Designing a minibinder against a dinoflagellate Fe2OG dioxygenase domain

The target is an Fe2OG dioxygenase domain-containing protein from Dinophyceae, the dinoflagellates. The binding site spans a helix, a neighbouring strand and the loops around them. All structures and changes in binding described here are computed, and none has been measured.

Target sequence: MAELSAQPEMFVHTPSFRKHCLLSFDHTPVVAAVQAAVDLLRPTLVSKLGIHATMVELAALISRSGADAQPVHRDVGLTGEEESEVFTVQLILQDTDEAMGPLVVEPGTHRAPLEARPERQIALPSPKGSLVLFNGRLRHCGGAHFGGLDRVTAYVTFMQSKEAGP

Starting binder, 85 residues: MVYFKIKKGDKSSAVQIDDNGDIVDFVGDIPEEKAKKLLKPPGESEEEKKERIKKQGMPAITFDPDYDVRLITKEEFEKYKKENE

A model of the two together, with the target as the first chain:
Amino acid sequence: MAELSAQPEMFVHTPSFRKHCLLSFDHTPVVAAVQAAVDLLRPTLVSKLGIHATMVELAALISRSGADAQPVHRDVGLTGEEESEVFTVQLILQDTDEAMGPLVVEPGTHRAPLEARPERQIALPSPKGSLVLFNGRLRHCGGAHFGGLDRVTAYVTFMQSKEAGP
Amino acid sequence: MVYFKIKKGDKSSAVQIDDNGDIVDFVGDIPEEKAKKLLKPPGESEEEKKERIKKQGMPAITFDPDYDVRLITKEEFEKYKKENE
């Protein structure tokens, strides 16, 4: 398998074997998958974020064999209660197993104090076509990739609007 | 390039957005000023837009109960333009 040359600087905190890049919307399957996910999740997103919930990010994370696990982190910073709520939707583009560096979460941590110690981590290998919705304050990371095919995950970020909508 | 279709009842428009988040082509009956509001976070300044695009590189979609805003392909956008010439 020829390794495609990639720009390591696209991974600010994990420069080797892990890439973060914008998705191309020139291809019908990508557009269709994203729109289907939005259609399915819209009622939940409106319930969680309000009637003017806003989609603000659409990107991909690519993890290759040899990638180290990411540090555990939250997508929303230290002051989550005083900031708009944020939710991330991950679109699983291929069957994944534990060796491919699946999403790892620390359940229940989205409301925990920022310095609370995690009690457990759960890896979420998922079949192709799965949608994973999580609160932006949830502690999580991408797991280490021990081998096999590149793992590509699309994700979409939604935020609560503080103002009345259009 | 990203493409959207916006509907409100019998009215619709199609929009082409460049990598800077600016509308570069717009066809249809929905007012362009309304489309601009639907395609950004409410109250976003030009400075905030530049920072968001620099970090994430895409336009936004603000949900509105009166409008259906959907992602579409380039092919769907071009078809819409031909049907509305």

At the start, binder I61 and F63 make backbone hydrogen bonds with target M55 and A53, pairing the two proteins along the strand. Binder R70, L71 and T73 lie along the target helix. Mutations always refer to the binder, and each variant is built on and compared with the current lead, initially this starting design.

The K34L, Q56E, P65L variant is predicted to bind far worse, with no reliable bound structure. Binder Q56 lies against target E57, so a glutamate there may be repelled. The variant also replaces P65, which rests on target I51, and K34, which has no lasting contact, so the cause is not isolated.

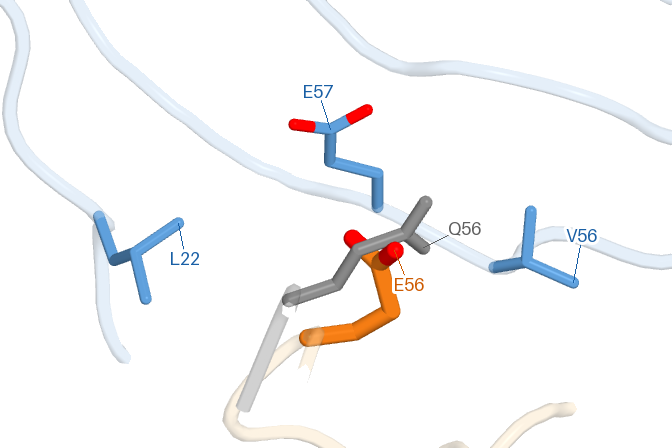
Q56E near target L22, V56 and E57, with the old side chain gray, the new one orange and target residues blue. Here and below, any dashes link polar atoms that lie close in one sampled model; the text counts only contacts that most of the models share.

What P42M, F63Y and E75Y do is sharply reduce predicted binding, leaving no dependable pose. Binder F63 sits among target V38, L45, V46 and F158, a largely nonpolar pocket that may have no place for a hydroxyl. Binder P42, against target S161 and E163, could also matter, while E75 only grazes target T28.

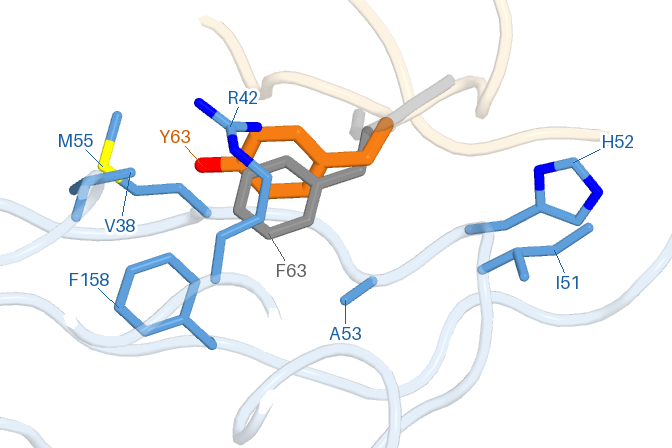
F63Y among target V38, R42, I51, H52, A53, M55 and F158.

Checked in silico, P41S, Q56W and P65I look like a large downgrade. The tryptophan reaches beyond target E57 to V56, V76, T157 and M159, but binder S41 only brushes target T54, and I65 loses the proline's contact with target I51. Replacing two loop prolines may cost more than the larger ring gains.

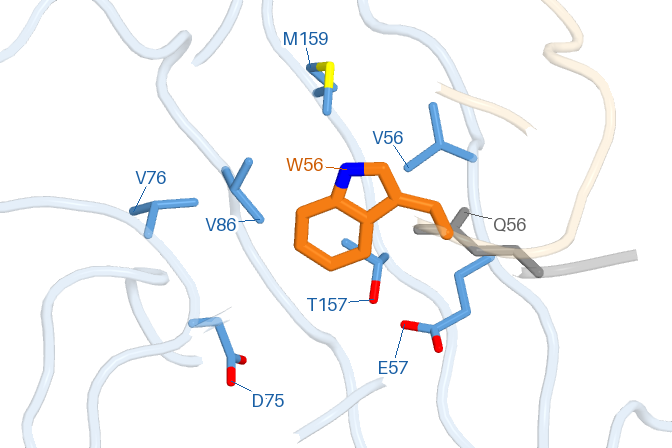
Q56W with target V56, E57, V76, T157 and M159.

The Q56R, F63S, I72P variant is expected to bind far worse and cannot be placed with confidence. Arginine could in principle pair with target E57, but serine leaves little to fill the pocket that binder F63 occupies. Proline also constrains the backbone at binder 72, a position that skims target V31.

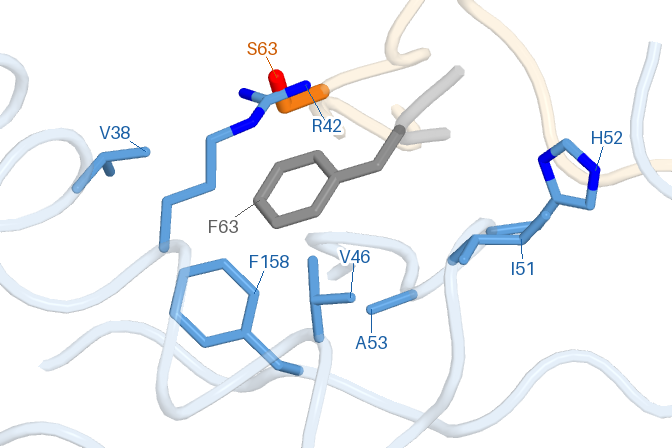
F63S near target V38, R42, V46 and F158, with the variant overlaid on the earlier pose.

Together, Q56K, I61Y and F63Q greatly reduce modelled binding, and no credible complex emerges. Glutamine puts a polar amide in the phenylalanine's pocket, and tyrosine adds bulk where binder I61 meets target M55. Any attraction between the lysine and target E57 is not enough to compensate.

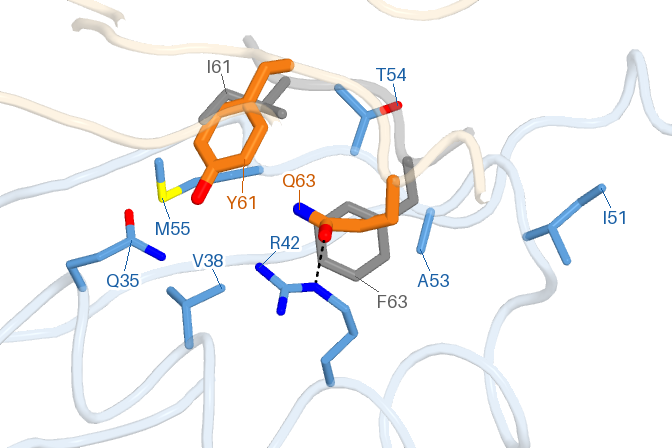
F63Q and I61Y near target V38, R42, A53 and M55.

V2A, I61F and R70P look like a major downgrade in the calculation, with no settled pose. Alanine shortens the side chain touching target F25, and phenylalanine may crowd target M55. Proline cannot keep binder R70's salt bridge to target D39, and it suits a strand poorly.

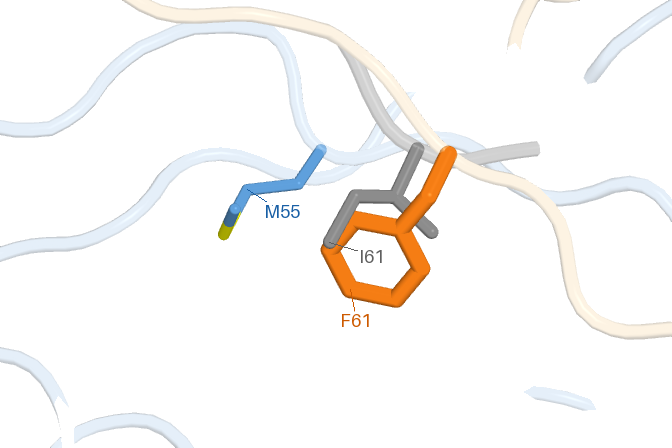
I61F beside target M55.

The K34L, M58D, Y67Q variant is predicted to bind much worse, its placement uncertain. Binder M58 lies across target V56, E57 and L58, where aspartate would trade nonpolar packing for a negative charge beside a glutamate. That is a plausible cause, as binder Y67 only brushes target R42 and K34 has no stable partner.

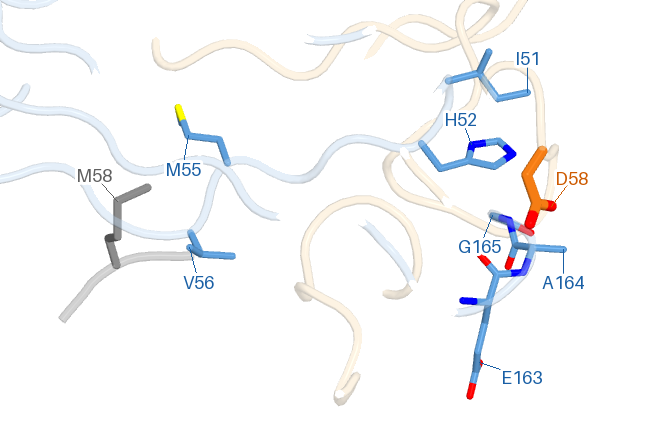
M58D near target M55 and V56, with the variant overlaid on the earlier pose.

The computed effect of L38I, Q56E and P59W is a steep loss of binding, without a trustworthy pose. Glutamate again replaces the glutamine facing target E57, and a bulky tryptophan replaces a proline that lightly touches target M55. Binder L38 has no regular target contact. Charge repulsion fits both Q56E variants, though neither tests it alone.

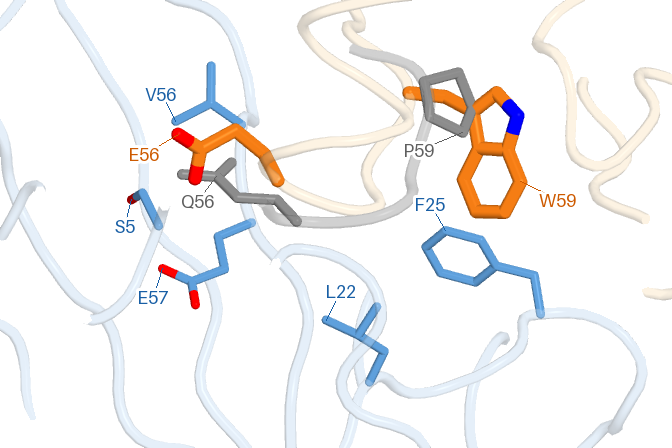
Q56E and P59W near target F25, V56 and E57.

In silico, F4W, Q56Y and A60S look like an upgrade, and this variant becomes the current lead. Binder Y56 leaves target E57 and lies against V56 and M159, nonpolar partners suited to a ring. Binder S60 exchanges the alanine's packing on target V56 for a hydrogen bond to the backbone of target A53. W4, like the phenylalanine before it, makes no sustained target contact.

The pose also shifts. Binder F63 now pairs its backbone with target I51 instead of A53, keeping target L45 and V46 but leaving V38. Binder M58 reaches target F25 and M55, R52 meets target T54, and M1 gains a hydrogen bond to target D26. With so much rearranged, no single mutation can take the credit.

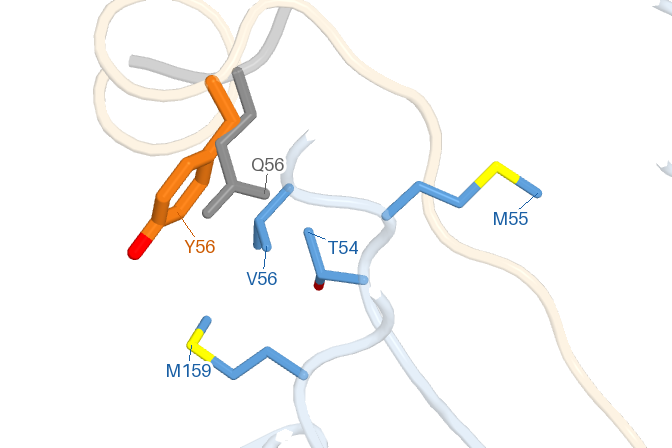
Q56Y with target T54, M55, V56 and M159, with the old binder overlaid on the new pose.

The P42K, M58K, F63L variant is predicted to bind far worse than the new lead and has no convincing pose. Lysine brings a charge to binder 58, between nonpolar target F25, M55 and L58, while another replaces the proline now resting on target H52. Leucine keeps binder 63 nonpolar but may fill the space beside target L45, V46 and I51 less well.

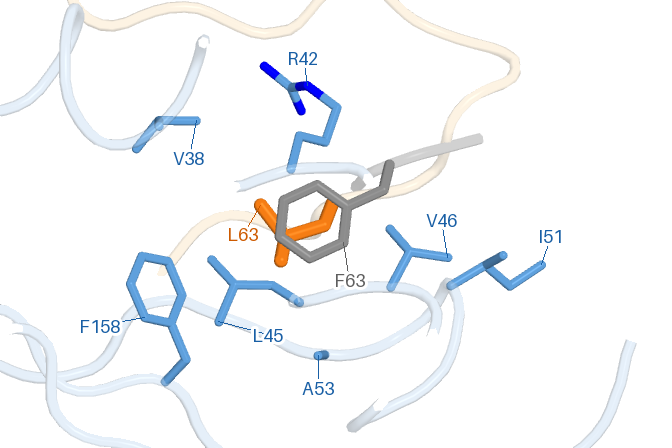
F63L among target V38, L45, V46, I51 and F158.

What L38V, R52E and E75I do is cut predicted binding heavily. Binder E52 hydrogen-bonds to target T54, where the arginine packed, and binder V38 still only grazes target H52. Isoleucine loses the hydrogen bond from binder E75 to target T28, and the bonds made by binder M1 and S60 disappear too. These losses may outweigh the new contacts.

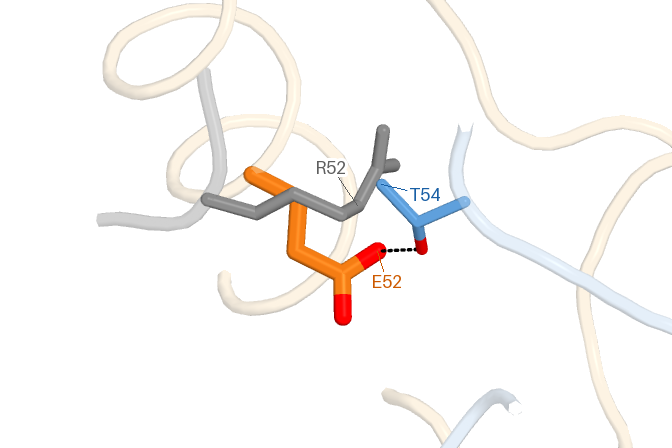
R52E beside target T54.

Checked computationally, P41L, F63Y and E75Y look like a severe downgrade, with no reliable complex. The extra hydroxyl at binder 63 would now meet target L45, V46 and I51, still nonpolar surroundings. The variant also replaces the proline against target S161 and the glutamate bonded to target T28.

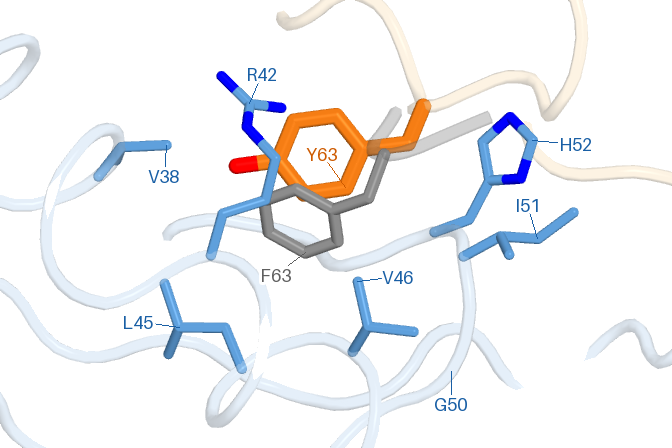
F63Y near target L45, V46 and I51, with the variant overlaid on the earlier pose.

The F63Y, V69E, T73R variant is expected to bind far worse and finds no dependable placement. Glutamate at binder 69 might suit nearby target R42, but arginine is much larger than the threonine fitted against target T28 and V31. F63Y has now accompanied a lost pose with different companions and in both leads, which strengthens the suspicion against it.

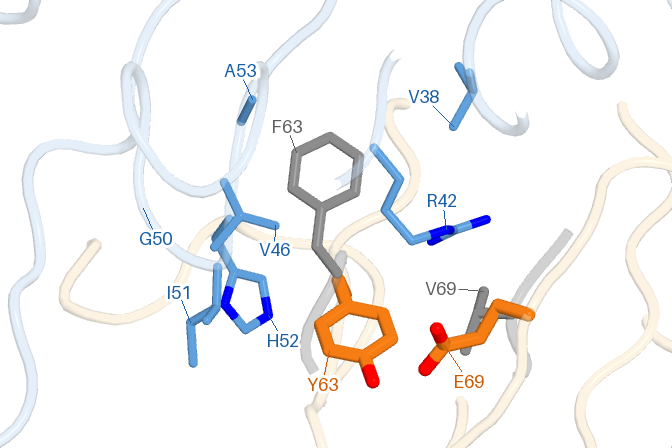
F63Y and V69E near target V38, R42, V46 and I51, with the variant overlaid on the earlier pose.

M1E, R52H and L71W together lower modelled binding greatly and leave the pose unresolved. Binder L71 fits against target F25 and V34 and bonds through its backbone to target Q35, an arrangement tryptophan may crowd. M1E places an acid near target D26, and R52H shortens the side chain lying on target T54.

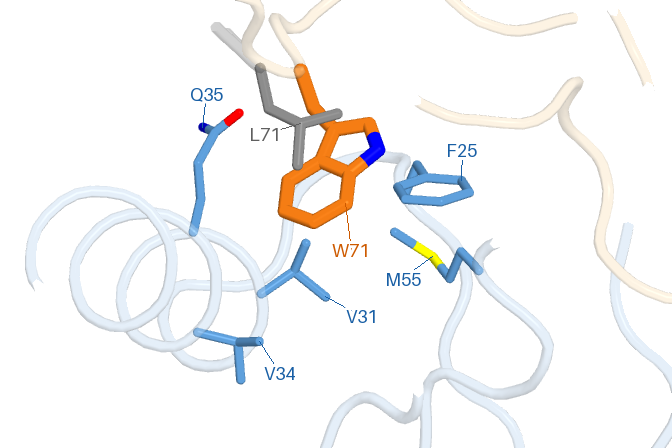
L71W among target F25, V31, V34, Q35 and M55.

In the model, P42W, S60Q and I72M look like a large downgrade. Binder W42 leaves target H52 for the tail from target E163 to P166, Q60 loses the serine's bond to target A53, and M72 still just skims target V31. Binder Y56 loses target M159, and the backbone bond between binder P59 and target M55 breaks. Contacts gained elsewhere apparently do not repay the weakened strand pairing.

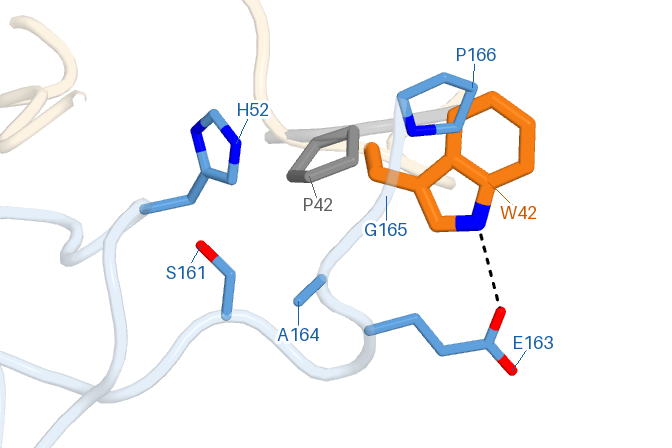
P42W with target H52, S161 and E163 through P166.

The V24I, M58L, T62S variant is predicted to bind better and becomes the current lead. Binder L58 keeps the methionine's contacts with target F25, M55 and L58 and adds V56 and E57, suggesting a closer fit for the branched side chain. Binder S62 gives up the threonine's hydrogen bonds to target I51 and H52, and position 24 stays off the interface. Binder L38 and P41 gain contacts with target H52 and Y56 with target T54, while S60 loses its bond to target A53. The leucine is a plausible contributor, but it is not tested alone.

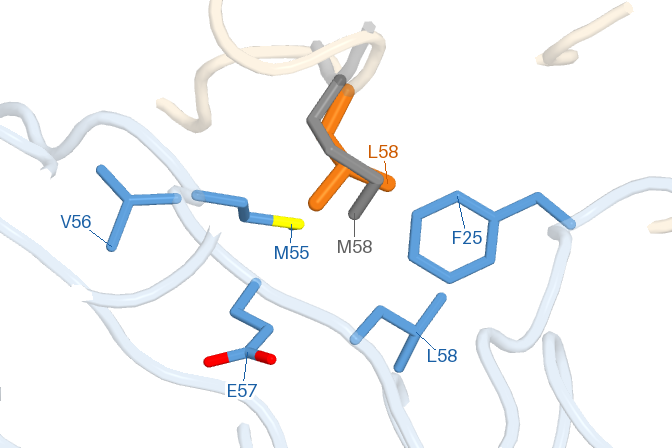
M58L against target F25, M55, V56, E57 and L58.

What K40S, P42D and L58N do is reduce predicted binding. Binder S40 keeps the backbone bond to target H52, but D42 loses the proline's packing there and sits near the like charge of target E163. Binder N58 hydrogen-bonds to the backbone of target M55 and packs only on that residue, probably a poor exchange for the leucine's broad coverage.

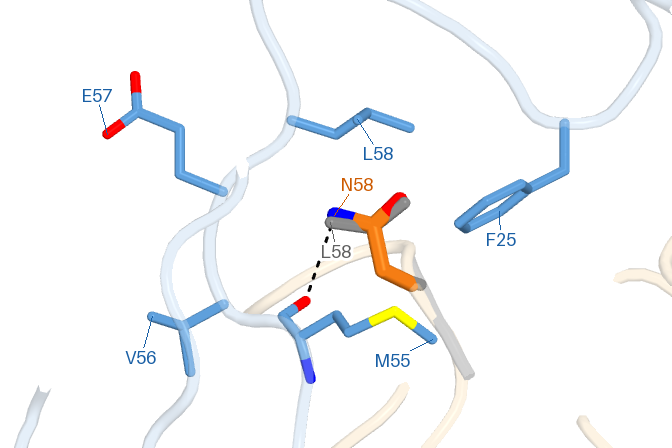
L58N beside target F25, M55, V56, E57 and L58.

Checked in silico, K40S, L58Y and S62K look like a substantial downgrade. Binder Y58 gains hydrogen bonds to the backbone of target L23 and L58 but, like asparagine, loses target F25. Binder K62 packs against target I51 and H52, which the serine only brushed, while binder positions 38, 40 and 41 all lose contacts with H52. The lysine may be displacing them.

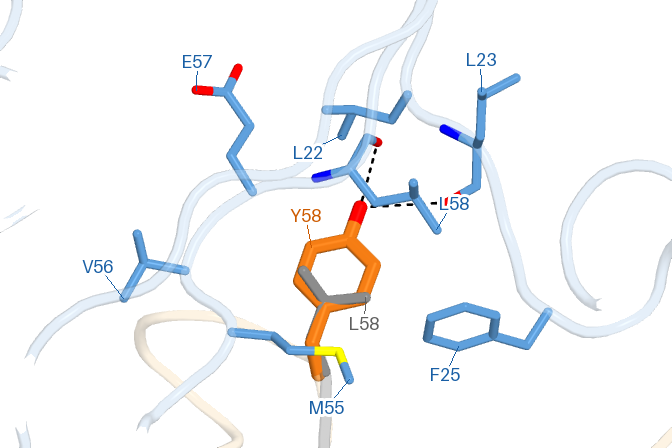
L58Y among target L23, F25 and M55 through L58.

The best design overall carries F4W, Q56Y and A60S together with V24I, M58L and T62S. It is predicted to bind far better than the start, with a confidently modelled interface.

Final binder: MVYWKIKKGDKSSAVQIDDNGDIIDFVGDIPEEKAKKLLKPPGESEEEKKERIKKYGLPSISFDPDYDVRLITKEEFEKYKKENE

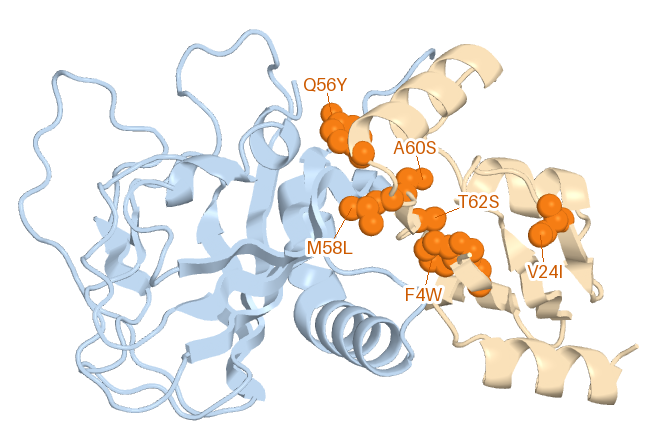
The final complex, with the target pale blue, the binder pale orange and side chains that differ from the start as orange spheres.

The predictions favor a binder that pairs with the target strand, with backbone bonds from binder P59, I61 and F63 to target M55, A53 and I51. Nonpolar side chains flank that pairing: leucine at binder 58 against target F25 and M55, isoleucine at 61 against target V38 and F158, and phenylalanine at 63 against target L45 and V46. Tyrosine at binder 56 covers target V56 and M159. Small serines at binder 60 and 62 and prolines at 41 and 42 appear to suit the surroundings of target H52. Along the helix, the favored design keeps binder R70 paired with target D39, L71 against target F25 and V34, and T73 against target T28 and V31.

The predictions disfavor replacing binder F63, putting charged or polar groups at 58, placing larger rings at 61 or 71, and bringing acids near target E57 or E163. New hydrogen bonds and contacts do not reliably make up for disturbing the existing fit. Because every variant combines mutations, each of these preferences remains an inference.